# Fitting a Minibinder to a FlgO Domain

A protein surface that mixes exposed hydrophobic side chains with charged and polar ones poses a chemical problem: a partner must cover the oily groups without stranding the others away from water. Our surface belongs to a bacterial FlgO domain-containing protein, and the partner is a helical minibinder of 83 residues. None of these binders has been made or assayed, so every structure and outcome is a prediction.

Target: MISKNRKYNIQTLKYCSYCIAIFILWLSFLPGCSFPPSPNKFLKNNFEEYKIKRVAVLPFYNRSTTMAADGIVTKAFIGELYDSGKFEIEFSGNVKKFILRERIIVRKGIGSDHIKLIGKRLNVDAVIIGCVKKYESEGKKETTRIPVSSVDVRMIHADSCSILWIGQNYRRGDDYETIFGIGRIRFLADLSRIVVKELIDTIP

Starting binder: MDDDELEDRKDEIRDRLEELEAEVRSQGASGLSPERRREIRAAIAALLDFLDEPDSGGALSRQQKKDLIEFGDRALEKLERRL

Folding the sequences together gives this model.
């Protein structure tokens, strides 16, 4: 007498095998290879030889149509740079105070003399400057509006004023969307955090 | 390389970016999705702004100009491959 338990266990094992095979087949059909392209970047040859340890992040210049986008994106960049653990970061309060004291106007650009002065006075190896190109929602209808963020950043060696790294990133909230709207980013602040994180990930 | 040569090379990159923007615009729906066309045009506009923005508000050093041109060349090559 073959027990029902023995026959049932064999059928259950076959169904588990089919479920595993179907799951593996579904994994091979996943469109997970639709990741957005990497940011545009420049990395100076022999970057590692500069041994950058401490950096100062200047307030970003706002070229977007959105008031306060510079502050929002600067804060996001500093937070993501801190989380990366790649550099020691001079306190943003000290950087802002120094800029005010020295009457440095970021929107007019930062000359070599100011970069060297920042390096000496704040004891940093490099200065990070950036520009918010876009920080807005696009679309004709409120229900179809998609956030758009564009950020340019560069790292300048304080002693030589050489550009060590440049990053440029442009993203839309639907760039990460997969099936049925999954992965869509709806808020500018969240999108901009991802934009600056992707930029920071291009720094060795 | 002198400052005049560096400015000439920057102008060449700008001219090529403007040609590429016109090419992307003229291709319409033929070969590019509306989404990809929009992405490429936005990247071109951002790079044109980058090349024209006075980072220092004054004279860039010769080395900084070379670094910007190298970035422009690499970014332009990347954009051309997407077409």
């Amino acid at each position: 007498m073959i027990s029902k338990n023995r026959k049932y266990n064999i059928q259950t094992l076959k169904y588990c095998s089919y479920c595993i095979a179907i799951f593996i087949l579904w994994l091979s059909f996943l469109p997970g290879c639709s990741f957005p392209p990497s940011p545009n970047k420049f990395l100076k040859n022999n970057f590692e030889e500069y041994k950058i340890k401490r950096v100062a992040v200047l307030p970003f210049y706002n070229r977007s149509t959105t008031m306060a986008a510079d502050g929002i994106v600067t804060k996001a960049f500093i937070g993501e740079l801190y989380d990366s653990g790649k550099f020691e970061i001079e306190f943003s309060g000290n950087v802002k105070k120094f800029i005010l004291r020295e009457r440095i106007i970021v929107r007019k650009g930062i000359g070599s003399d100011h970069i060297k002065l920042i390096g000496k006075r704040l004891n940093v190896d490099a200065v990070i400057i950036g520009c918010v190109k876009k920080y807005e929602s696009e679309g004709k209808k409120e229900t179809t509006r998609i956030p758009v963020s564009s950020v340019d950043v560069r790292m300048i060696h304080a002693d030589s004023c050489s550009i060590l790294w440049i990053g440029q990133n442009y993203r839309r909230g639907d760039d990460y969307e997969t099936i049925f709207g999954i992965g869509r980013i709806r808020f500018l602040a969240d999108l901009s955090r991802i934009v600056v994180k992707e930029l920071i990930d291009t720094i060795p | 390389m002198d400052d005049d040569e560096l400015e000439d090379r920057k102008d060449e990159i700008r001219d090529r970016l403007e040609e590429l923007e016109a090419e992307v615009r003229s291709q319409g729906a033929s070969g590019l999705s509306p989404e990809r066309r929009r992405e490429i045009r936005a990247a071109i506009a951002a790079l044109l702004d980058f090349l024209d923005e006075p980072d220092s508000g004054g004279a860039l050093s010769r080395q900084q100009k070379k670094d910007l041109i190298e970035f422009g060349d690499r970014a332009l090559e990347k954009l051309e491959r997407r077409l």

Each candidate carries substitutions in the working design, the best binder so far, and is compared with it.

## The binder's loop and neighboring helices

Problem: Binder Ser56 grazes target residues Lys108 to Ile110. Binder Asp67 forms a salt bridge with target Lys44, and both touches Ile163 and hydrogen-bonds to its backbone. What follows from changing serine 56 to phenylalanine and aspartate 67 to glycine?

Solution: The candidate ranks far worse. The model cannot place it reliably. Glycine removes the acidic group and may loosen helix 3, though the bulky phenylalanine could also contribute.

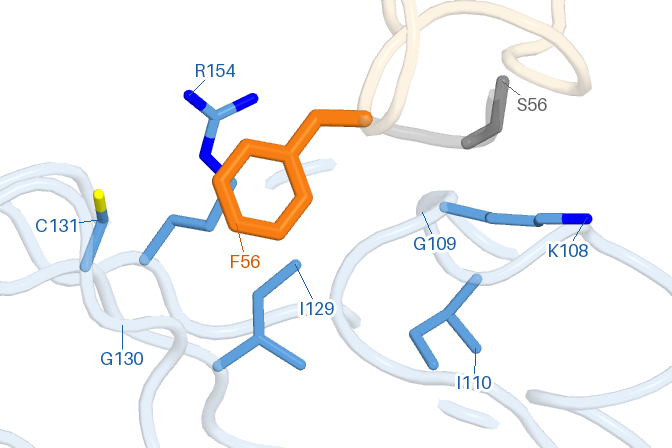
Serine 56 to phenylalanine, overlaid on the earlier pose near target Lys108, Gly109 and Ile110, with the old side chain gray, the new orange and the target blue. Here and below, any dashes link polar atoms that lie close in one sampled model; a bond that most other predictions lack is treated as absent in the text.

Problem: On helix 2, neither Glu35 nor Glu39 holds a steady contact. What if we change glutamate 35 to histidine and glutamate 39 to histidine?

Solution: This ranks better and becomes the working design. His35 rests against target Asp175, while His39 hydrogen-bonds to it and meets Pro37 and Tyr170. Binder Glu53 also picks up target Tyr61 and Arg63. Replacing two acids near an aspartate probably relieves repulsion while supplying rings for packing.

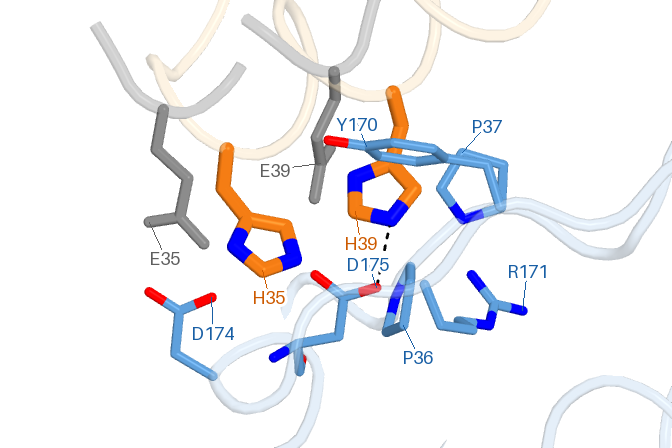
Glutamates 35 and 39 to histidine, beside target Pro37, Tyr170 and Asp175.

Problem: His39 now has those three partners, and binder Gly57 shares a backbone hydrogen bond with target Lys108. How do histidine 39 to glutamate and glycine 57 to serine fare?

Solution: Binding is less likely, by the model. Glu39 only brushes target Pro37, and Ser57 has no lasting contact. Renewed repulsion from target Asp175 is plausible, but the loop's lost bond may matter too.

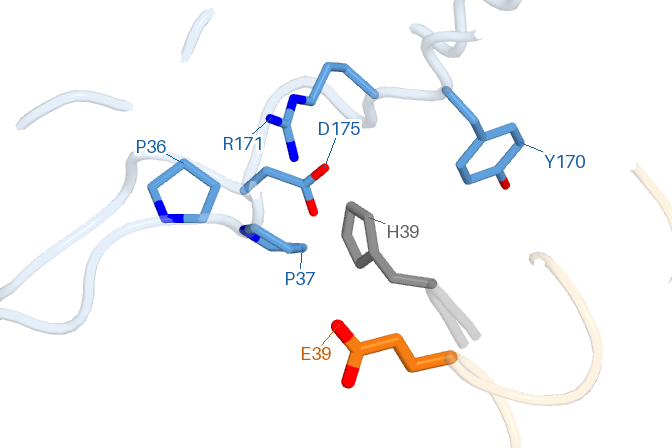
Histidine 39 to glutamate, near target Pro37, Tyr170 and Asp175.

## Helix 3 and the surface around target Phe42

Problem: Binder Glu70 and Phe71 both lie against target Phe42, and Phe71 also reaches Lys41, Ile166 and Gln168. What comes of glutamate 70 to tyrosine with phenylalanine 71 to tryptophan?

Solution: The pair ranks far worse. Both rings meet target Phe42, and Trp71 retains Ile166 but loses Lys41 and Gln168. The larger indole may fit this surface poorly.

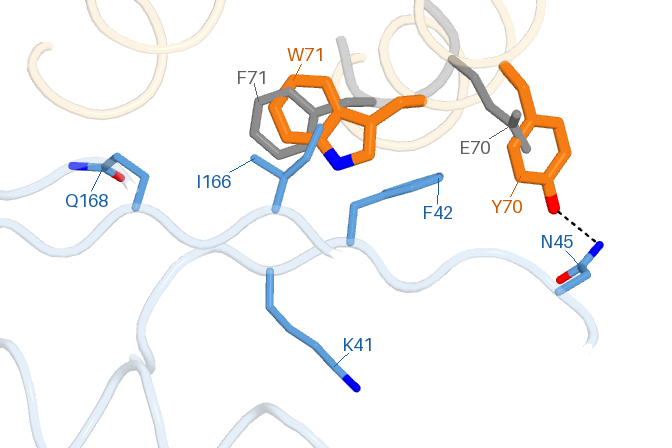
Glutamate 70 to tyrosine and phenylalanine 71 to tryptophan, with target Phe42 and Ile166.

Problem: Binder Gln63 skims target Lys44 and Ser162. Suppose we combine glutamine 63 to histidine with glutamate 70 to tyrosine, again beside target Phe42?

Solution: Predicted binding is weaker. His63 gains a hydrogen bond to target Ser162, but Tyr70 leaves Phe42 and scarcely reaches Asn45. Binder Glu53 also loses its partners, and these losses may outweigh the new bond.

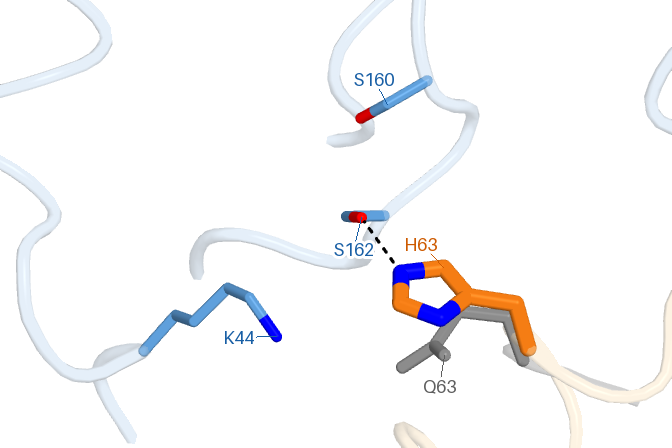
Glutamine 63 to histidine, near target Lys44, Ser160 and Ser162.

Problem: Binder Arg74 leans on target Phe42 and hydrogen-bonds to the Leu43 backbone. What about arginine 74 to asparagine, plus the lightly engaged glutamine 63 to arginine?

Solution: This candidate ranks worse. Arg63 touches target Ser162 and bonds to the Ser160 backbone, while Asn74 hardly reaches Phe42. Hydrogen bonds to target Gln168 and Tyr61 disappear elsewhere, so the cost may be spread across the interface.

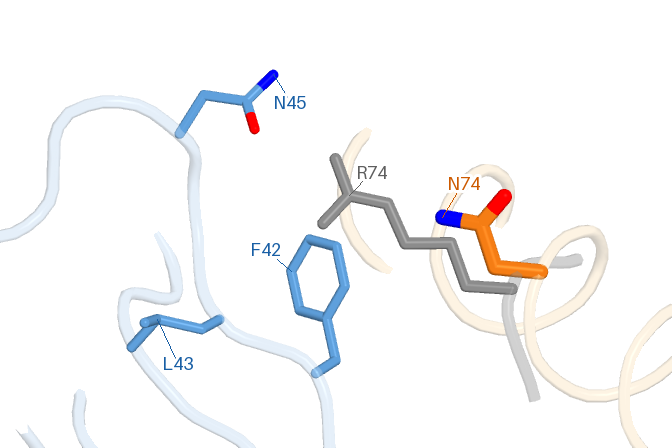
Arginine 74 to asparagine, beside target Phe42, Leu43 and Asn45.

Problem: Binder Asp49 forms salt bridges with target Arg63 and Lys133, while Phe71 covers target Phe42 and Ile166. What happens with aspartate 49 to leucine and phenylalanine 71 to asparagine?

Solution: By the model, binding is far less likely, and no dependable pose emerges. The combination presumably sacrifices both charge pairing and hydrophobic burial.

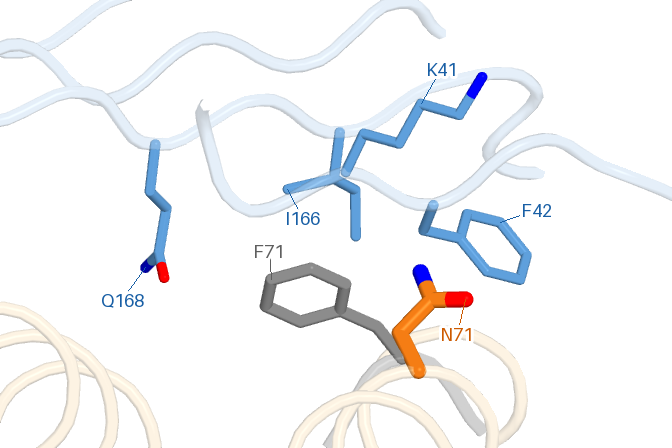
Phenylalanine 71 to asparagine, overlaid on the earlier pose near target Phe42 and Ile166.

Problem: Binder Leu47 lightly touches target Asn40 and Gln168. Leaving Asp49 alone, what if we change leucine 47 to asparagine and that same phenylalanine 71 to glutamine?

Solution: Again the candidate ranks far worse, with its placement uncertain. An amide is probably a poor replacement for the ring, although losing leucine could also disturb the binder's fold.

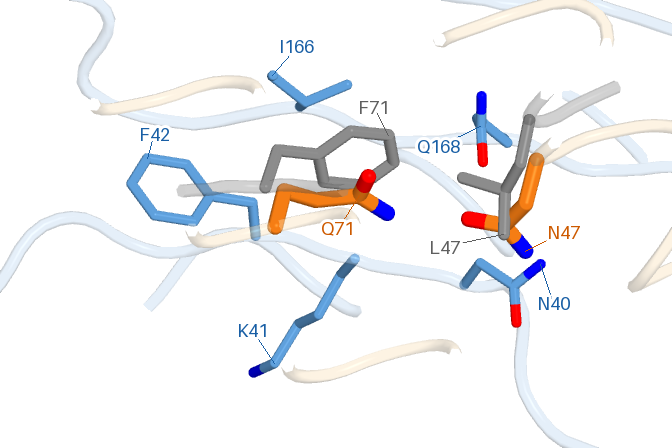
Leucine 47 to asparagine and phenylalanine 71 to glutamine, with target Asn40, Phe42 and Ile166.

Problem: Binder His39 bonds to target Asp175, and Phe71 sits on the hydrophobic patch. What if they trade rings, histidine 39 to phenylalanine and phenylalanine 71 to histidine?

Solution: The swap is predicted to bind more weakly. Phe39 keeps target Pro37 and Tyr170 but cannot hydrogen-bond to Asp175. His71 keeps target Phe42 and Ile166 but loses Lys41 and Gln168. Each ring appears to do only part of its predecessor's job.

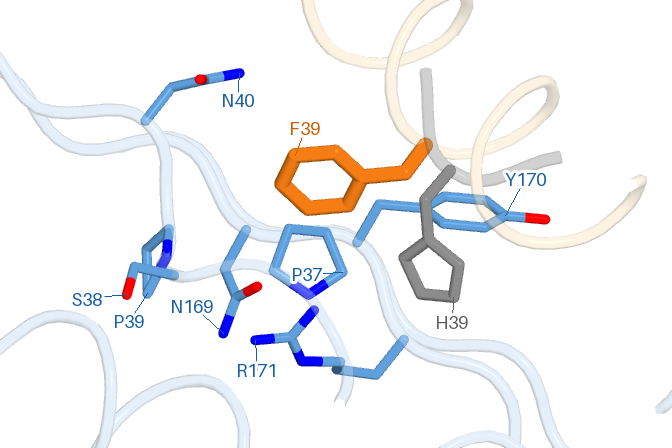
Histidine 39 to phenylalanine, near target Pro37 and Tyr170.

## The edges of the interface

Problem: Binder Leu68 rests on target Ile163, and binder Lys78 hydrogen-bonds to target Ser38 and the Pro39 backbone. Where do leucine 68 to lysine and lysine 78 to asparagine leave us?

Solution: The ranking is about the same, and the working design stays. Lys68 only grazes target Ile163, and Asn78 has no steady partner. New contacts, including those of binder Phe50 and Glu53 with target Arg154, may compensate.

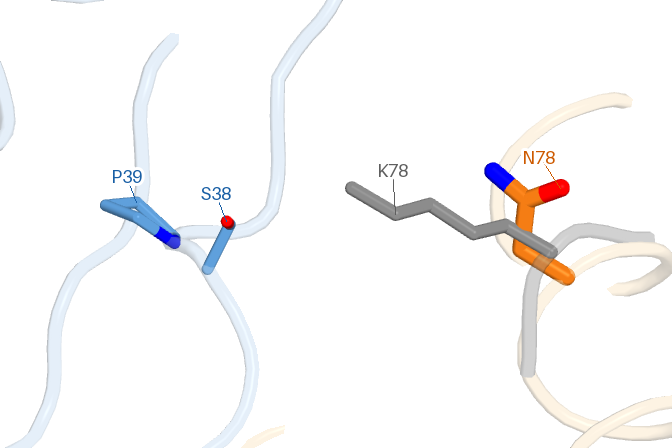
Lysine 78 to asparagine, beside target Ser38 and Pro39.

Problem: In the binder's loop, Glu53 engages target Tyr61 and Arg63, and Ala59 touches target Gly109. What do glutamate 53 to lysine and alanine 59 to lysine do?

Solution: Predicted binding hardly changes, and neither is kept. Both lysines lack steady contacts, but the binder shifts, bringing Leu47 onto target Phe42 and Glu70 to target Asn45. That rearrangement may offset the losses.

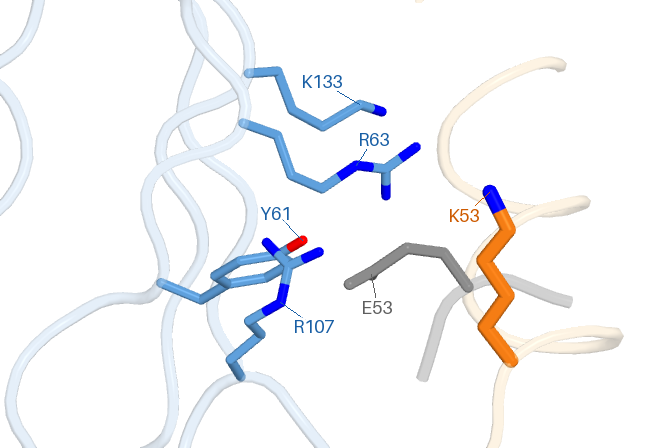
Glutamate 53 to lysine, near target Tyr61 and Arg63.

Problem: Binder Arg74 still contacts target Phe42 and Leu43, whereas binder Leu79 has no steady target partner. How about arginine 74 to glutamine with leucine 79 to phenylalanine?

Solution: The candidate ranks far better, and both substitutions are carried forward. Yet Gln74 merely brushes target Phe42, Leu43 and Asn45, as Phe79 does Asn40 and Phe42. The pose shifts: binder Arg38 takes over target Tyr170 and Asp175 from His39, which now bonds to target Asn40. The light local contacts do not explain the gain. It may come from this reseating, and neither substitution can be credited alone.

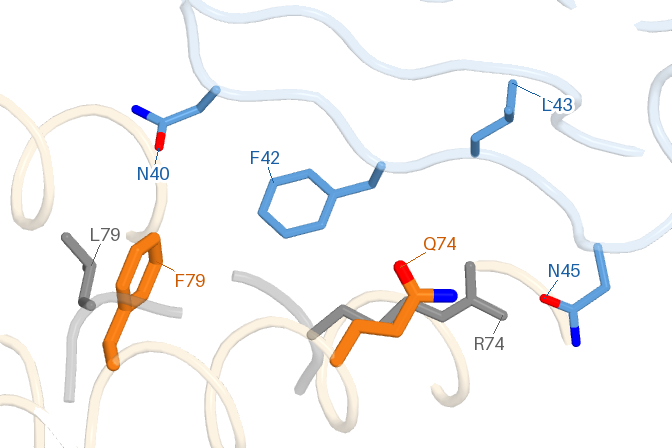
Arginine 74 to glutamine and leucine 79 to phenylalanine, with target Asn40, Phe42, Leu43 and Asn45.

## Leu47 and the binder's loop

Problem: Binder Leu47 now lies against target Phe42, while binder Asp55 has no regular contact. What results from leucine 47 to phenylalanine and aspartate 55 to asparagine?

Solution: It ranks about level and is not adopted. Phe47 keeps target Phe42 and bonds through its backbone to Gln168. Asn55 reaches target Gly109 and the Ile110 backbone. Binder Arg38 loses packing, however, so gains and losses perhaps cancel.

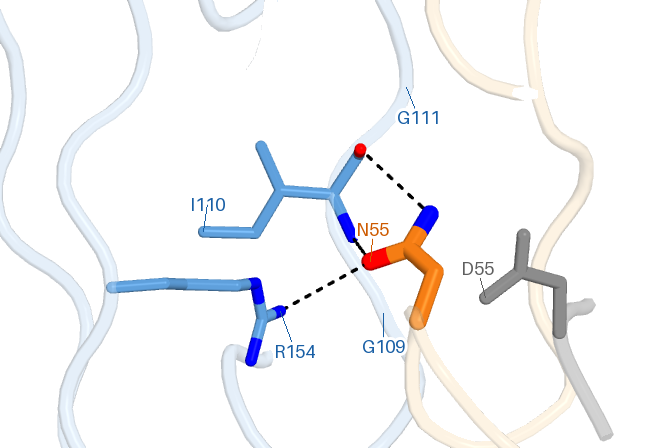
Aspartate 55 to asparagine near target Gly109 and Ile110, with the old binder overlaid on the new pose.

Problem: Binder Pro54 just reaches target Lys108, next to the unengaged Asp55. What do you expect from proline 54 to isoleucine and aspartate 55 to valine?

Solution: The model finds binding far less likely. Neither new residue steadily touches the target, so contacts explain little. Proline and aspartate often favor turns, and two beta-branched residues may distort this loop.

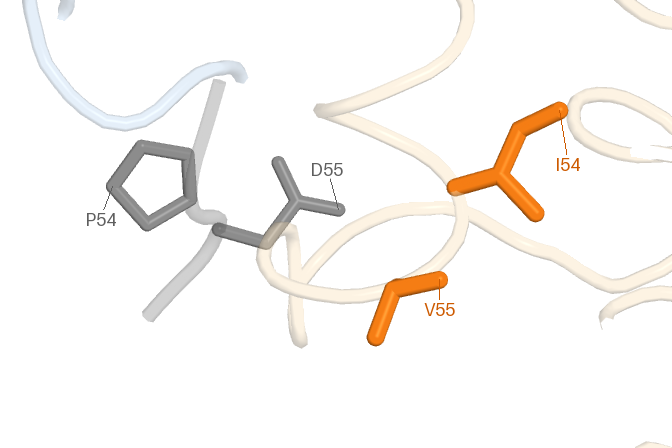
Proline 54 to isoleucine and aspartate 55 to valine, with the old binder overlaid on the new pose.

Problem: Binder Leu47 and Gln63 rest on target Phe42 and Ser162, respectively. How do leucine 47 to isoleucine and glutamine 63 to tyrosine compare?

Solution: They rank worse. Ile47 retains target Phe42, but Tyr63 scarcely meets Ser162, and binder Phe50 moves from target Ile166 to Ile163. The altered shapes may unsettle neighboring packing.

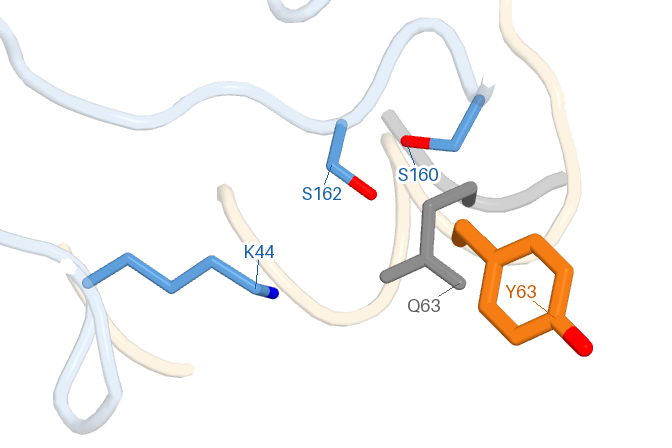
Glutamine 63 to tyrosine, near target Lys44, Ser160 and Ser162.

## The whole interface

The best design combines glutamates 35 and 39 to histidine, arginine 74 to glutamine and leucine 79 to phenylalanine. It ranks far better than the start, with a confidently predicted interface.

Final binder: MDDDELEDRKDEIRDRLEELEAEVRSQGASGLSPHRRRHIRAAIAALLDFLDEPDSGGALSRQQKKDLIEFGDQALEKFERRL

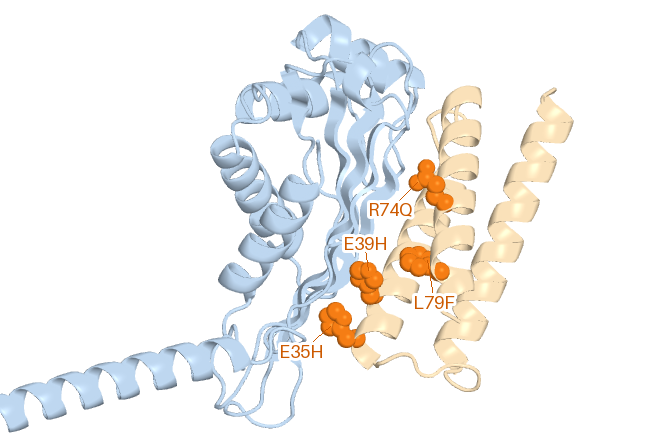
The final complex, with the target pale blue, the binder pale orange and the substituted side chains as orange spheres.

What does this target want? The predictions favor a hydrophobic center, with binder Leu47, Phe50 and Phe71 covering target Phe42, Ile163 and Ile166. Every candidate replacing Phe71 ranks lower, though each carries a second substitution.

Around that center, they favor complementary charges: binder Asp49 with target Arg63 and Lys133, Asp67 with target Lys44, and Arg38 with target Asp175. In the binder, histidines are preferred to acids at 35 and 39, and Gln74 with Phe79 is favored as a pair.

They argue against removing those aspartates, enlarging Gln63, putting tyrosine at 70, or replacing Pro54 and Asp55 with branched hydrophobic residues, always on the evidence of paired substitutions. An added hydrogen bond need not improve predicted binding, so judge each change by how the whole binder sits.